# Designing an antibody Fv against an anti-sigma factor antagonist

The target is an anti-sigma factor antagonist from Bacillota.

Target sequence: MEINAKSADRKLLLELSGEIDHHGARDALRELELAVDAALPARLVLDMTGVTFMDSSGIALILRAQQRMQLLDGSVLVCNVPPQARRVLDAAGVGRLVTIR

Starting Fv, numbered sequentially along each chain: VH: QVQLVQSGAEVKKPGASVKVSCKASGYTFTDYLINWMRQAPGQGLEWMGWIIPDVGKTTYADKFQGRVTFTLDTSISTAYMELSRLRSDDTAVYYCARIPLYRSPVNAFDIWGQGTLVTVSS VL: DVVMTQSPLSLPVTLGQPASISCRSSQSLSVGGGISSLHWYLQKPGQSPQLLIYEGSNRFSGVPDRFSGSGSGTDFTLKISRVEAEDVGVYYCMQTYLQPLTFGQGTKLEIK

Predicted starting complex, target first:
């Protein structure tokens, strides 16, 4: 699993790719938290175009991102969610906490 | 008054390009995705893709990949759609529409532009 | 792609009578909590589409209460309890669940 970060003017785009599973989730979470703390964004966009698989570890990643953005009084968008990952997020009710497009 | 106002009708020859503008007013431009749709004469609606004004991230429907480009000028709250290598079957009314980027009571395309007729004829 | 299928495609109605439009998706549009990523639009002659119902059953602001949406999963219905002349146009269902975003074929409502 890889994260590509793009930041400008209190906006942070994280492009996620590969498999989001138990194996890489801890490192991905730390990388996400470092990117958010460095940018201190008002707006976070998690782009899942490159995600090929996601299990419950991906739910934890997105919920942690939401928690950190709440502390910054900021907003989170999850976009370009592949079909398999969308069903995982729906089962956990993540759409009630963040916008999924 | 919240509205999206599009540029006027265009007549083009095959092989040319067209650029349609969509100017937003009455709301915070960077709080909404701008989507582009089209409707061929007598036909239904077809989604072309979207642009996230906040970060400039574009997503194109596969059918239009390589021919369409979405751009912005946030200083004037305006989105643009450029379609290149036009064919006669690109003749359609092109629409912009907004949907919220963030949590909102209304998670749908609530405001549409008035439409821009693009006619492609030899 | 999520295929959206409307029926009927043509709907002639006598003024004051009820109308019902069906929309079926090729896969579930449920996002949990009783919410579906399914919306209804009316395109009046010569106009752009306007939102009627969002997320399955929520009536958009300013839409008369004679319009109602129901259904879940893959089967959705738009009902007009008493058709008025201003209701003439083409009705579309639309899903925003998965890309590409897709519309039904449209249902043309006409007054007899």
């Amino acid at each position: 699993m890889e994260i590509n970060a793009k930041s400008a003017d209190r906006k942070l785009l994280l492009e996620l790719s590969g498999e989001i599973d138990h194996h890489g989730a801890r490192d991905a979470l730390r990388e996400l938290e470092l990117a958010v703390d460095a940018a201190l964004p008002a707006r976070l966009v998690l782009d899942m175009t490159g995600v090929t698989f996601m299990d419950s570890s991906g739910i934890a990643l997105i919920l942690r991102a939401q928690q950190r953005m709440q502390l910054l009084d900021g907003s989170v968008l999850v976009c370009n969610v592949p079909p398999q990952a969308r069903r995982v997020l729906d089962a956990a009710g993540v759409g009630r906490l963040v916008t999924i497009r | 008054q919240v509205q999206l106002v599009q540029s006027g009708a265009e007549v083009k020859k095959p092989g040319a390009s067209v650029k349609v503008s969509c100017k937003a007013s009455g709301y915070t431009f960077t709080d909404y995705l701008i989507n582009w749709m089209r409707q061929a004469p007598g036909q239904g609606l077809e989604w072309m893709g979207w642009i996230i004004p906040d970060v400039g991230k574009t997503t194109y429907a596969d059918k239009f990949q390589g021919r369409v480009t979405f751009t912005l000028d946030t200083s004037i709250s305006t989105a643009y759609m450029e379609l290149s290598r036009l064919r006669s079957d690109d003749t359609a009314v092109y629409y912009c529409a907004r949907i919220p980027l963030y949590r909102s009571p209304v998670n749908a395309f609530d405001i549409w532009g008035q439409g821009t007729l693009v006619t492609v004829s030899s | 792609d999520v295929v959206m299928t409307q029926s009927p495609l043509s709907l002639p109605v006598t003024l004051g009578q009820p109308a019902s439009i069906s929309c079926r998706s090729s896969q579930s549009l449920s996002v949990g909590g009783g919410i579906s990523s399914l919306h209804w639009y009316l395109q009046k002659p010569g106009q752009s589409p306007q939102l009627l119902i969002y997320e399955g059953s929520n009536r958009f602001s300013g839409v008369p209460d004679r319009f109602s949406g129901s259904g879940s999963g893959t089967d959705f219905t738009l009902k007009i309890s008493r058709v008025e002349a201003e209701d003439v146009g083409v009705y579309y269902c639309m899903q925003t669940y998965l890309q590409p975003l897709t519309f039904g074929q449209g249902t043309k409502l006409e007054i007899k």

All structures and binding outcomes here are computed predictions, and none has been checked by experiment.

## Heavy R103W + light Q99Y

Problem: What happens when aromatic rings replace heavy Arg103 in CDR-H3 and light Gln99 in CDR-L3?

Solution: The candidate is predicted to bind far worse than the starting design, which remains the baseline. Heavy Arg103 hydrogen-bonds to the backbone of target Arg96, rests against Leu97 and makes a backbone hydrogen bond to Thr99. Light Gln99 hydrogen-bonds to target Asn80. The rings may fit these sites poorly, but the candidate cannot be placed reliably on the target, and neither replacement can be singled out.

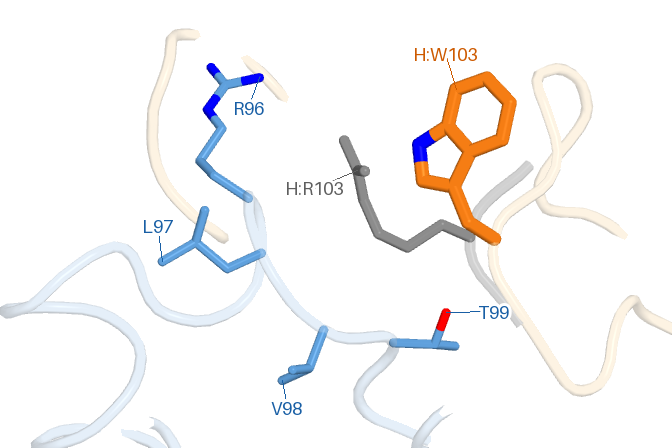
Heavy R103W, with the old side chain in gray, the new one in orange and target Arg96, Leu97, Val98 and Thr99 in blue. These views use one predicted model apiece and draw its polar contacts as dashes; the discussion ignores those that don't recur across predictions.

## Heavy L101S

Problem: How does a small polar serine fare in place of heavy Leu101 in CDR-H3?

Solution: Predicted binding is much weaker, so the baseline stands. The leucine makes a hydrophobic contact with target Leu77. A hydroxyl may be costly to bury against that nonpolar side chain, although the serine candidate yields no dependable structure in which to check this.

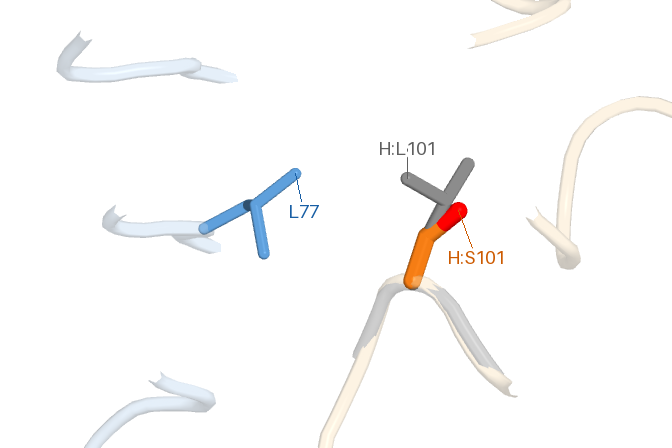
Heavy L101S laid onto the baseline pose, beside target Leu77.

## Heavy D54E + light Y97G

Problem: What follows from lengthening heavy Asp54 in CDR-H2 and removing the side chain of light Tyr97 in CDR-L3?

Solution: The pair comes out far behind in the prediction and is dropped. Heavy Asp54 forms salt bridges with target Lys11 and Arg43, while light Tyr97 packs against and hydrogen-bonds to the target's helical Arg86 and Asp90. The candidate's pose is uncertain. Glutamate might misplace the charge, and glycine gives up the ring and could loosen the loop.

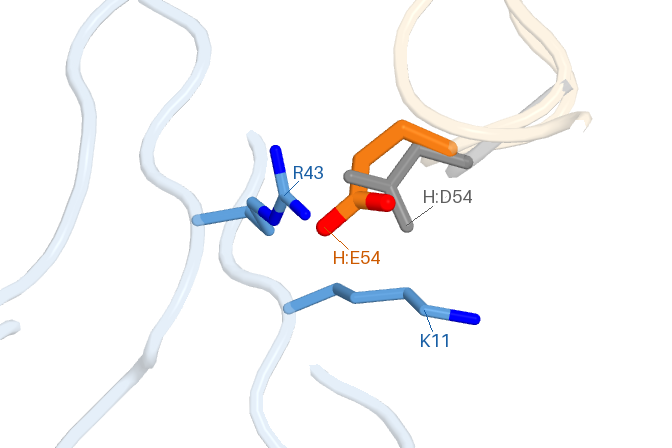
Heavy D54E superposed on the baseline pose, with target Lys11 and Arg43.

## Heavy V55Y

Problem: What does tyrosine do in place of heavy Val55 in CDR-H2?

Solution: Predicted binding is about the same, and valine stays. Valine sits against target Val45. Tyrosine instead lies against target Lys6, Ser7, Lys11 and Leu13 and hydrogen-bonds to the backbone of Lys6, Ala8 and Lys11. These wider contacts may only repay the loss of the old one and the cost of stripping water from polar groups.

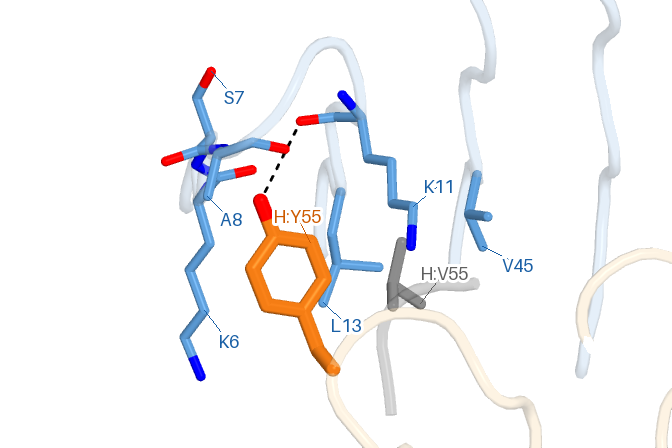
Heavy V55Y among target Lys6, Ser7, Ala8, Lys11, Leu13 and Val45.

## Heavy W50Y + heavy R103S

Problem: How does the design respond to tyrosine at heavy 50 in CDR-H2 and serine at heavy 103?

Solution: The modelled interaction gets weaker, and neither replacement is kept. Heavy Trp50 lies against target Arg101, whereas tyrosine hydrogen-bonds to target Asn80. The serine holds no lasting contact, giving up the arginine's links to target Arg96, Leu97 and Thr99. A broad aromatic face suits an arginine partner, so losing the tryptophan may matter, but either replacement could be responsible.

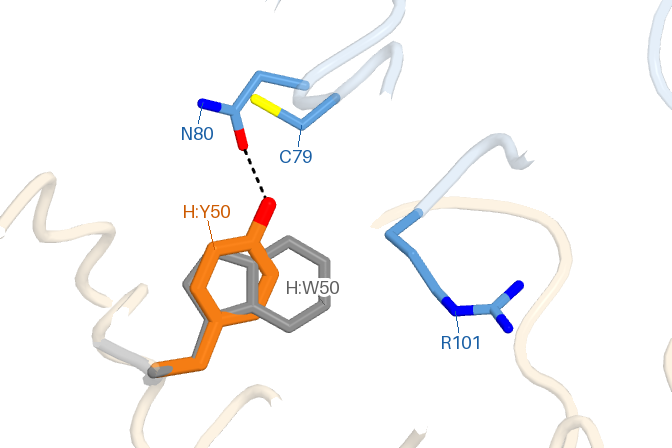
Heavy W50Y with target Cys79, Asn80 and Arg101.

## Heavy L33V + heavy I52F

Problem: What comes of shrinking heavy Leu33 in CDR-H1 while enlarging heavy Ile52 in CDR-H2?

Solution: This is computed to be strongly unfavorable, leaving the baseline unchanged. Heavy Leu33 packs against target Arg101, and heavy Ile52 grazes target Val45, Leu77 and Cys79. Phenylalanine matches that patch in chemistry but may be too bulky, and valine may fall short of the arginine. With no trustworthy pose, both ideas are tentative.

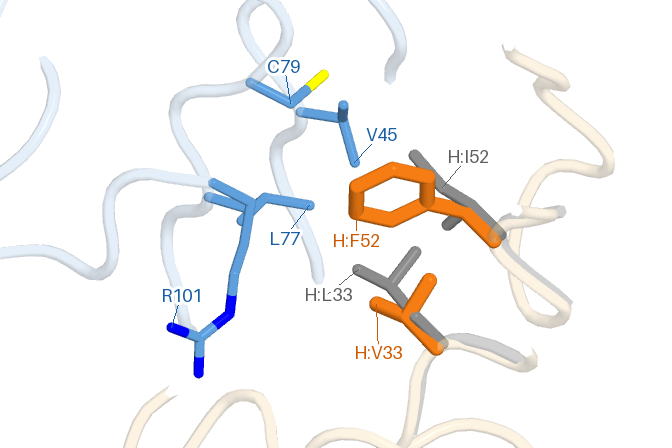
Heavy L33V + I52F laid onto the baseline pose, with target Val45, Leu77, Cys79 and Arg101.

## Heavy D31L + light L101Y

Problem: What is the effect of leucine at heavy 31 in CDR-H1 together with tyrosine at light 101 in CDR-L3?

Solution: The candidate is predicted to bind better and becomes the baseline. Heavy 31 trades a salt bridge with target Arg43 for packing against it. Light 101, previously without a steady partner, now brushes target Arg101.

Elsewhere, heavy Arg103 gains a hydrogen bond to the backbone of target Gly74, heavy Ser104 gains a backbone hydrogen bond to target Arg101, and light Val31 settles against target Asp90. Light Tyr97 and Leu98 lose their packing against target Asp90 and Arg86, respectively. The benefit may come from this broader adjustment and cannot be assigned to one replacement.

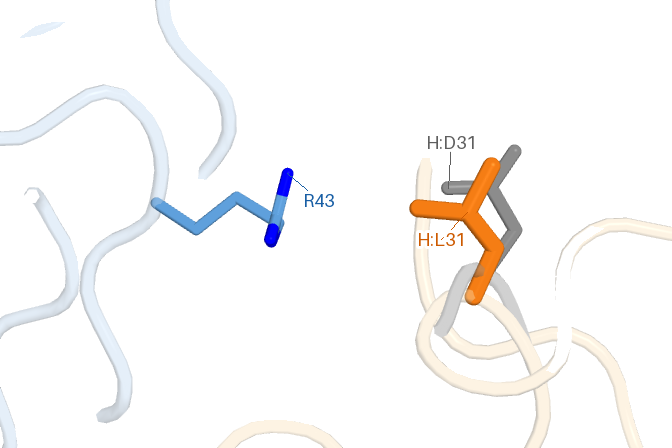
Heavy D31L beside target Arg43.

## Heavy R103Q

Problem: What happens when heavy Arg103 becomes a neutral glutamine?

Solution: The prediction is essentially level, and arginine is retained. In this baseline it hydrogen-bonds to target Gly74, Ser75 and Thr99. Glutamine only skims target Ser75, and the bond from heavy Ser104 to target Arg101 disappears. These polar contacts seem to add little net benefit, perhaps because water can replace them.

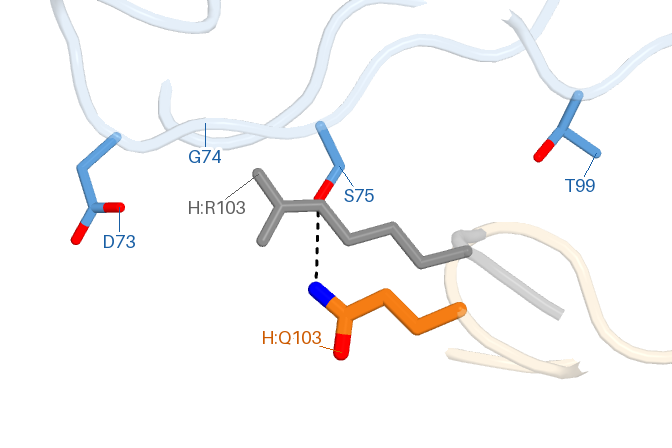
Heavy R103Q with target Asp73, Gly74, Ser75 and Thr99.

## Heavy K57E + heavy Y102E

Problem: How do glutamates fare in place of heavy Lys57 in CDR-H2 and heavy Tyr102 in CDR-H3?

Solution: Predicted binding is far weaker, so both are discarded. Heavy Lys57 forms salt bridges with target Glu15 and Asp47. Glutamate there touches target Leu13 but puts a negative charge near both acids. Heavy Tyr102 covers target Arg43, Ser75, Val76 and Leu77, while its replacement contacts and hydrogen-bonds to Ser75 alone. Other contacts shift both ways, but repulsion and lost aromatic packing are plausible causes, in unknown proportion.

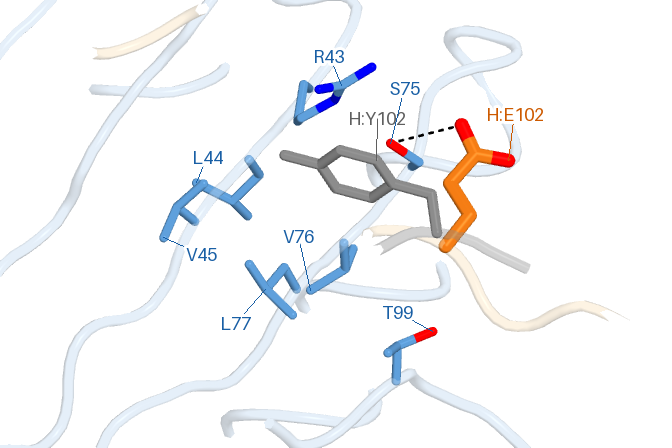
Heavy Y102E with target residues including Arg43, Ser75, Val76 and Leu77.

## Heavy R103Q + light S37A

Problem: What if glutamine at heavy 103 is combined with alanine at light 37 in CDR-L1?

Solution: The candidate falls far behind in the prediction, and the baseline holds. Glutamine keeps none of the arginine's bonds to target Gly74, Ser75 and Thr99, and alanine loses the serine's faint contact with target Arg86. Since heavy R103Q alone makes little difference, suspicion falls on light S37A or the combination. The contacts do not explain so large a drop.

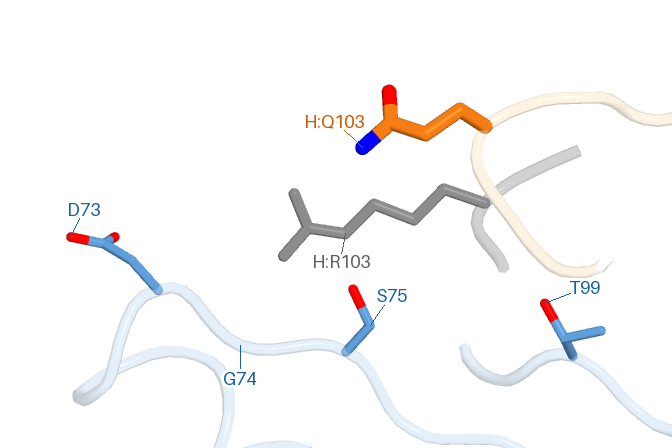
Heavy R103Q in this candidate, near target Asp73, Gly74, Ser75 and Thr99.

## Light S30D + light V31T

Problem: What do aspartate and threonine do at neighboring light positions 30 and 31 in CDR-L1?

Solution: The modelled interaction gets stronger, and both replacements join the baseline. Light 30 only grazes target Asp90, before and after. Light Val31 packs against that aspartate, whereas threonine lightly touches it and target Arg86. Light Tyr97 and Leu98 regain their packing against target Asp90 and Arg86, while heavy Arg103 loses its bond to target Gly74. The pair may act indirectly, letting CDR-L3 sit closer to the target helix.

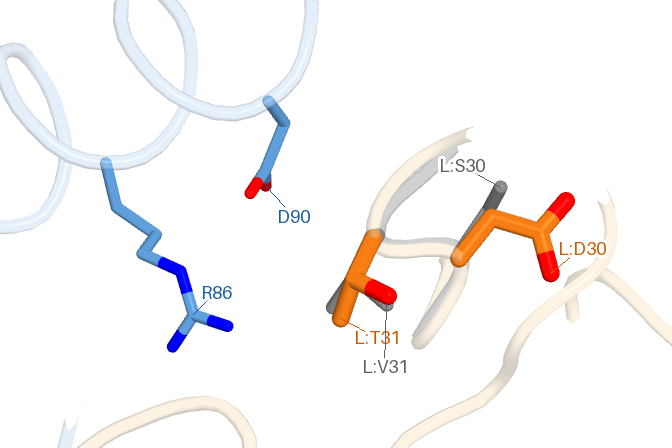
Light S30D + V31T beside target Arg86 and Asp90.

## Heavy L101A

Problem: How does the design fare when heavy Leu101 is trimmed to alanine?

Solution: It is predicted to bind far better and becomes the new baseline. Leucine packs against target Leu77, while alanine just brushes Leu77 and Thr99. Heavy Ile52 now packs against target Leu77 and Cys79, and heavy Asn107 hydrogen-bonds to target Arg101, although heavy Leu31 and Leu33 lose their packing against target Arg43 and Arg101.

A small side chain may let neighboring residues close in. Serine is also small, yet fares poorly in the starting design, suggesting that nonpolar character or the intervening replacements matter too.

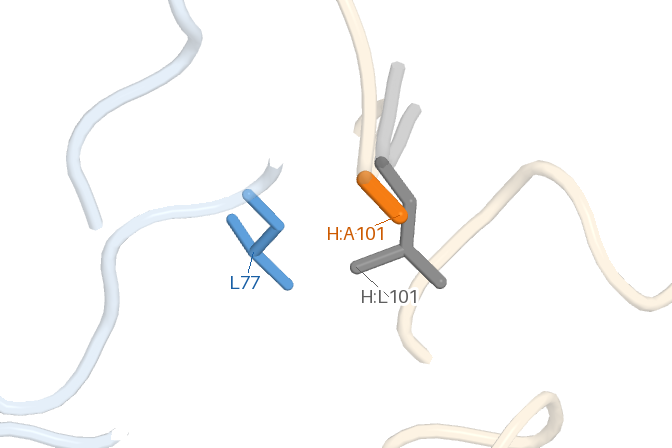
Heavy L101A next to target Leu77.

## Heavy L31D

Problem: What happens when heavy Leu31 returns to aspartate?

Solution: Predicted binding hardly changes, so leucine stays. By now it makes only glancing contact with target Arg43. Aspartate restores the salt bridge, but heavy Thr30 loses its hydrogen bond to the same arginine, so one polar interaction may simply substitute for another.

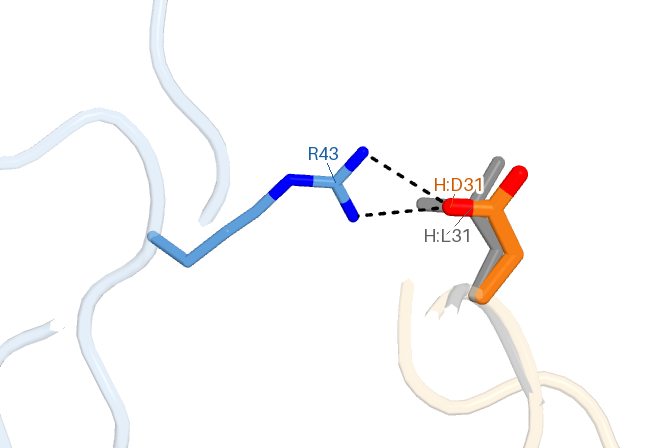
Heavy L31D beside target Arg43.

## Heavy K57N

Problem: What is the effect of an uncharged asparagine in place of heavy Lys57?

Solution: The candidate comes out about even in the prediction, and lysine is kept. The salt bridges to target Glu15 and Asp47 give way to faint contacts with those residues and Leu13, and heavy Ile52 loses its packing against target Cys79. The bridges appear dispensable, so any harm from the earlier glutamate here more likely reflects repulsion.

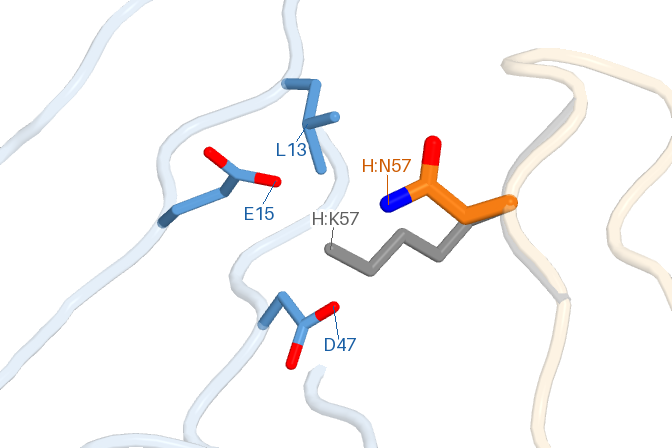
Heavy K57N with target Leu13, Glu15 and Asp47.

## Heavy D54N

Problem: What follows when heavy Asp54 becomes asparagine, similar in shape but neutral?

Solution: The replacement is computed to be unfavorable and is not adopted. Asparagine still lies against target Lys11 and makes a backbone hydrogen bond to it, but the salt bridges to Lys11 and Arg43 vanish. Heavy Thr30 also loses its bond to target Arg43, and heavy Ile52 its packing against target Cys79. The negative charge probably helps anchor this loop.

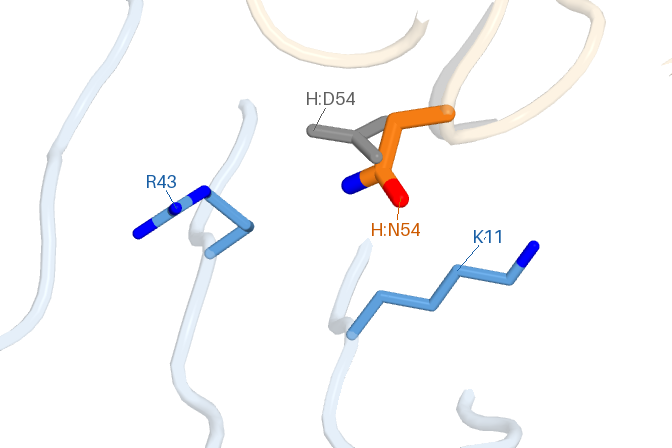
Heavy D54N with target Lys11 and Arg43.

## Heavy D31L + L101A with light S30D + V31T + L101Y

The best design overall carries these five replacements and is predicted to bind far better than the start, with a confidently modelled interface.

Final sequence: VH: QVQLVQSGAEVKKPGASVKVSCKASGYTFTLYLINWMRQAPGQGLEWMGWIIPDVGKTTYADKFQGRVTFTLDTSISTAYMELSRLRSDDTAVYYCARIPAYRSPVNAFDIWGQGTLVTVSS VL: DVVMTQSPLSLPVTLGQPASISCRSSQSLDTGGGISSLHWYLQKPGQSPQLLIYEGSNRFSGVPDRFSGSGSGTDFTLKISRVEAEDVGVYYCMQTYLQPYTFGQGTKLEIK

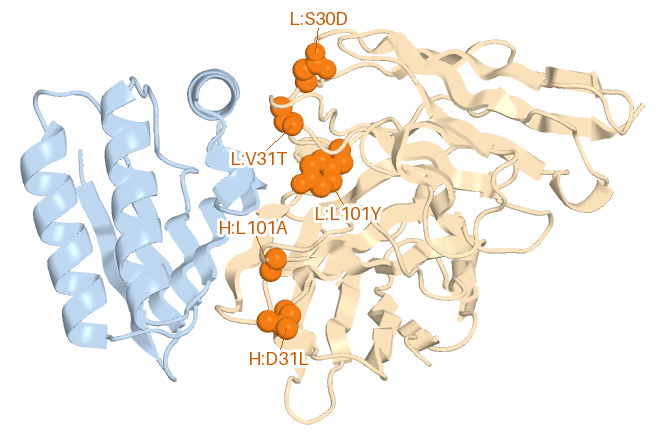
The whole final complex, with the target pale blue, the binder pale orange and side chains that differ from the start as orange spheres.

## What the target wants from a binder

Against the target's strands, the predictions favor a short acidic side chain at heavy 54, pairing with target Lys11 and Arg43. Beside it, hydrophobic heavy Ile52 and Val55 and aromatic Tyr102 cover the target patch around Val45, Leu77 and Cys79. The clearest gain comes from small, nonpolar alanine at heavy 101.

In the final model, target Arg101 is held by packing from heavy Trp50 and Ile99 and by hydrogen bonds from heavy Asn107 and the Pro100 backbone. Polar heavy Thr59 and light Gln99 bond to target Asn80. Light Tyr97 and Leu98 cover the target helix at Pro83, Arg86 and Asp90, apparently helped by the polar pair at light 30 and 31.

Heavy 31, 55, 57 and 103 each tolerate at least one alternative, so an extra contact or salt bridge need not strengthen predicted binding. The predictions disfavor neutralizing heavy 54 and, in the starting design, serine at heavy 101. Less certainly, because the evidence comes from paired replacements, they argue against an acid facing target Glu15 and Asp47, extra bulk at heavy 52, alanine at light 37, and removing the rings of heavy Tyr102 or light Tyr97.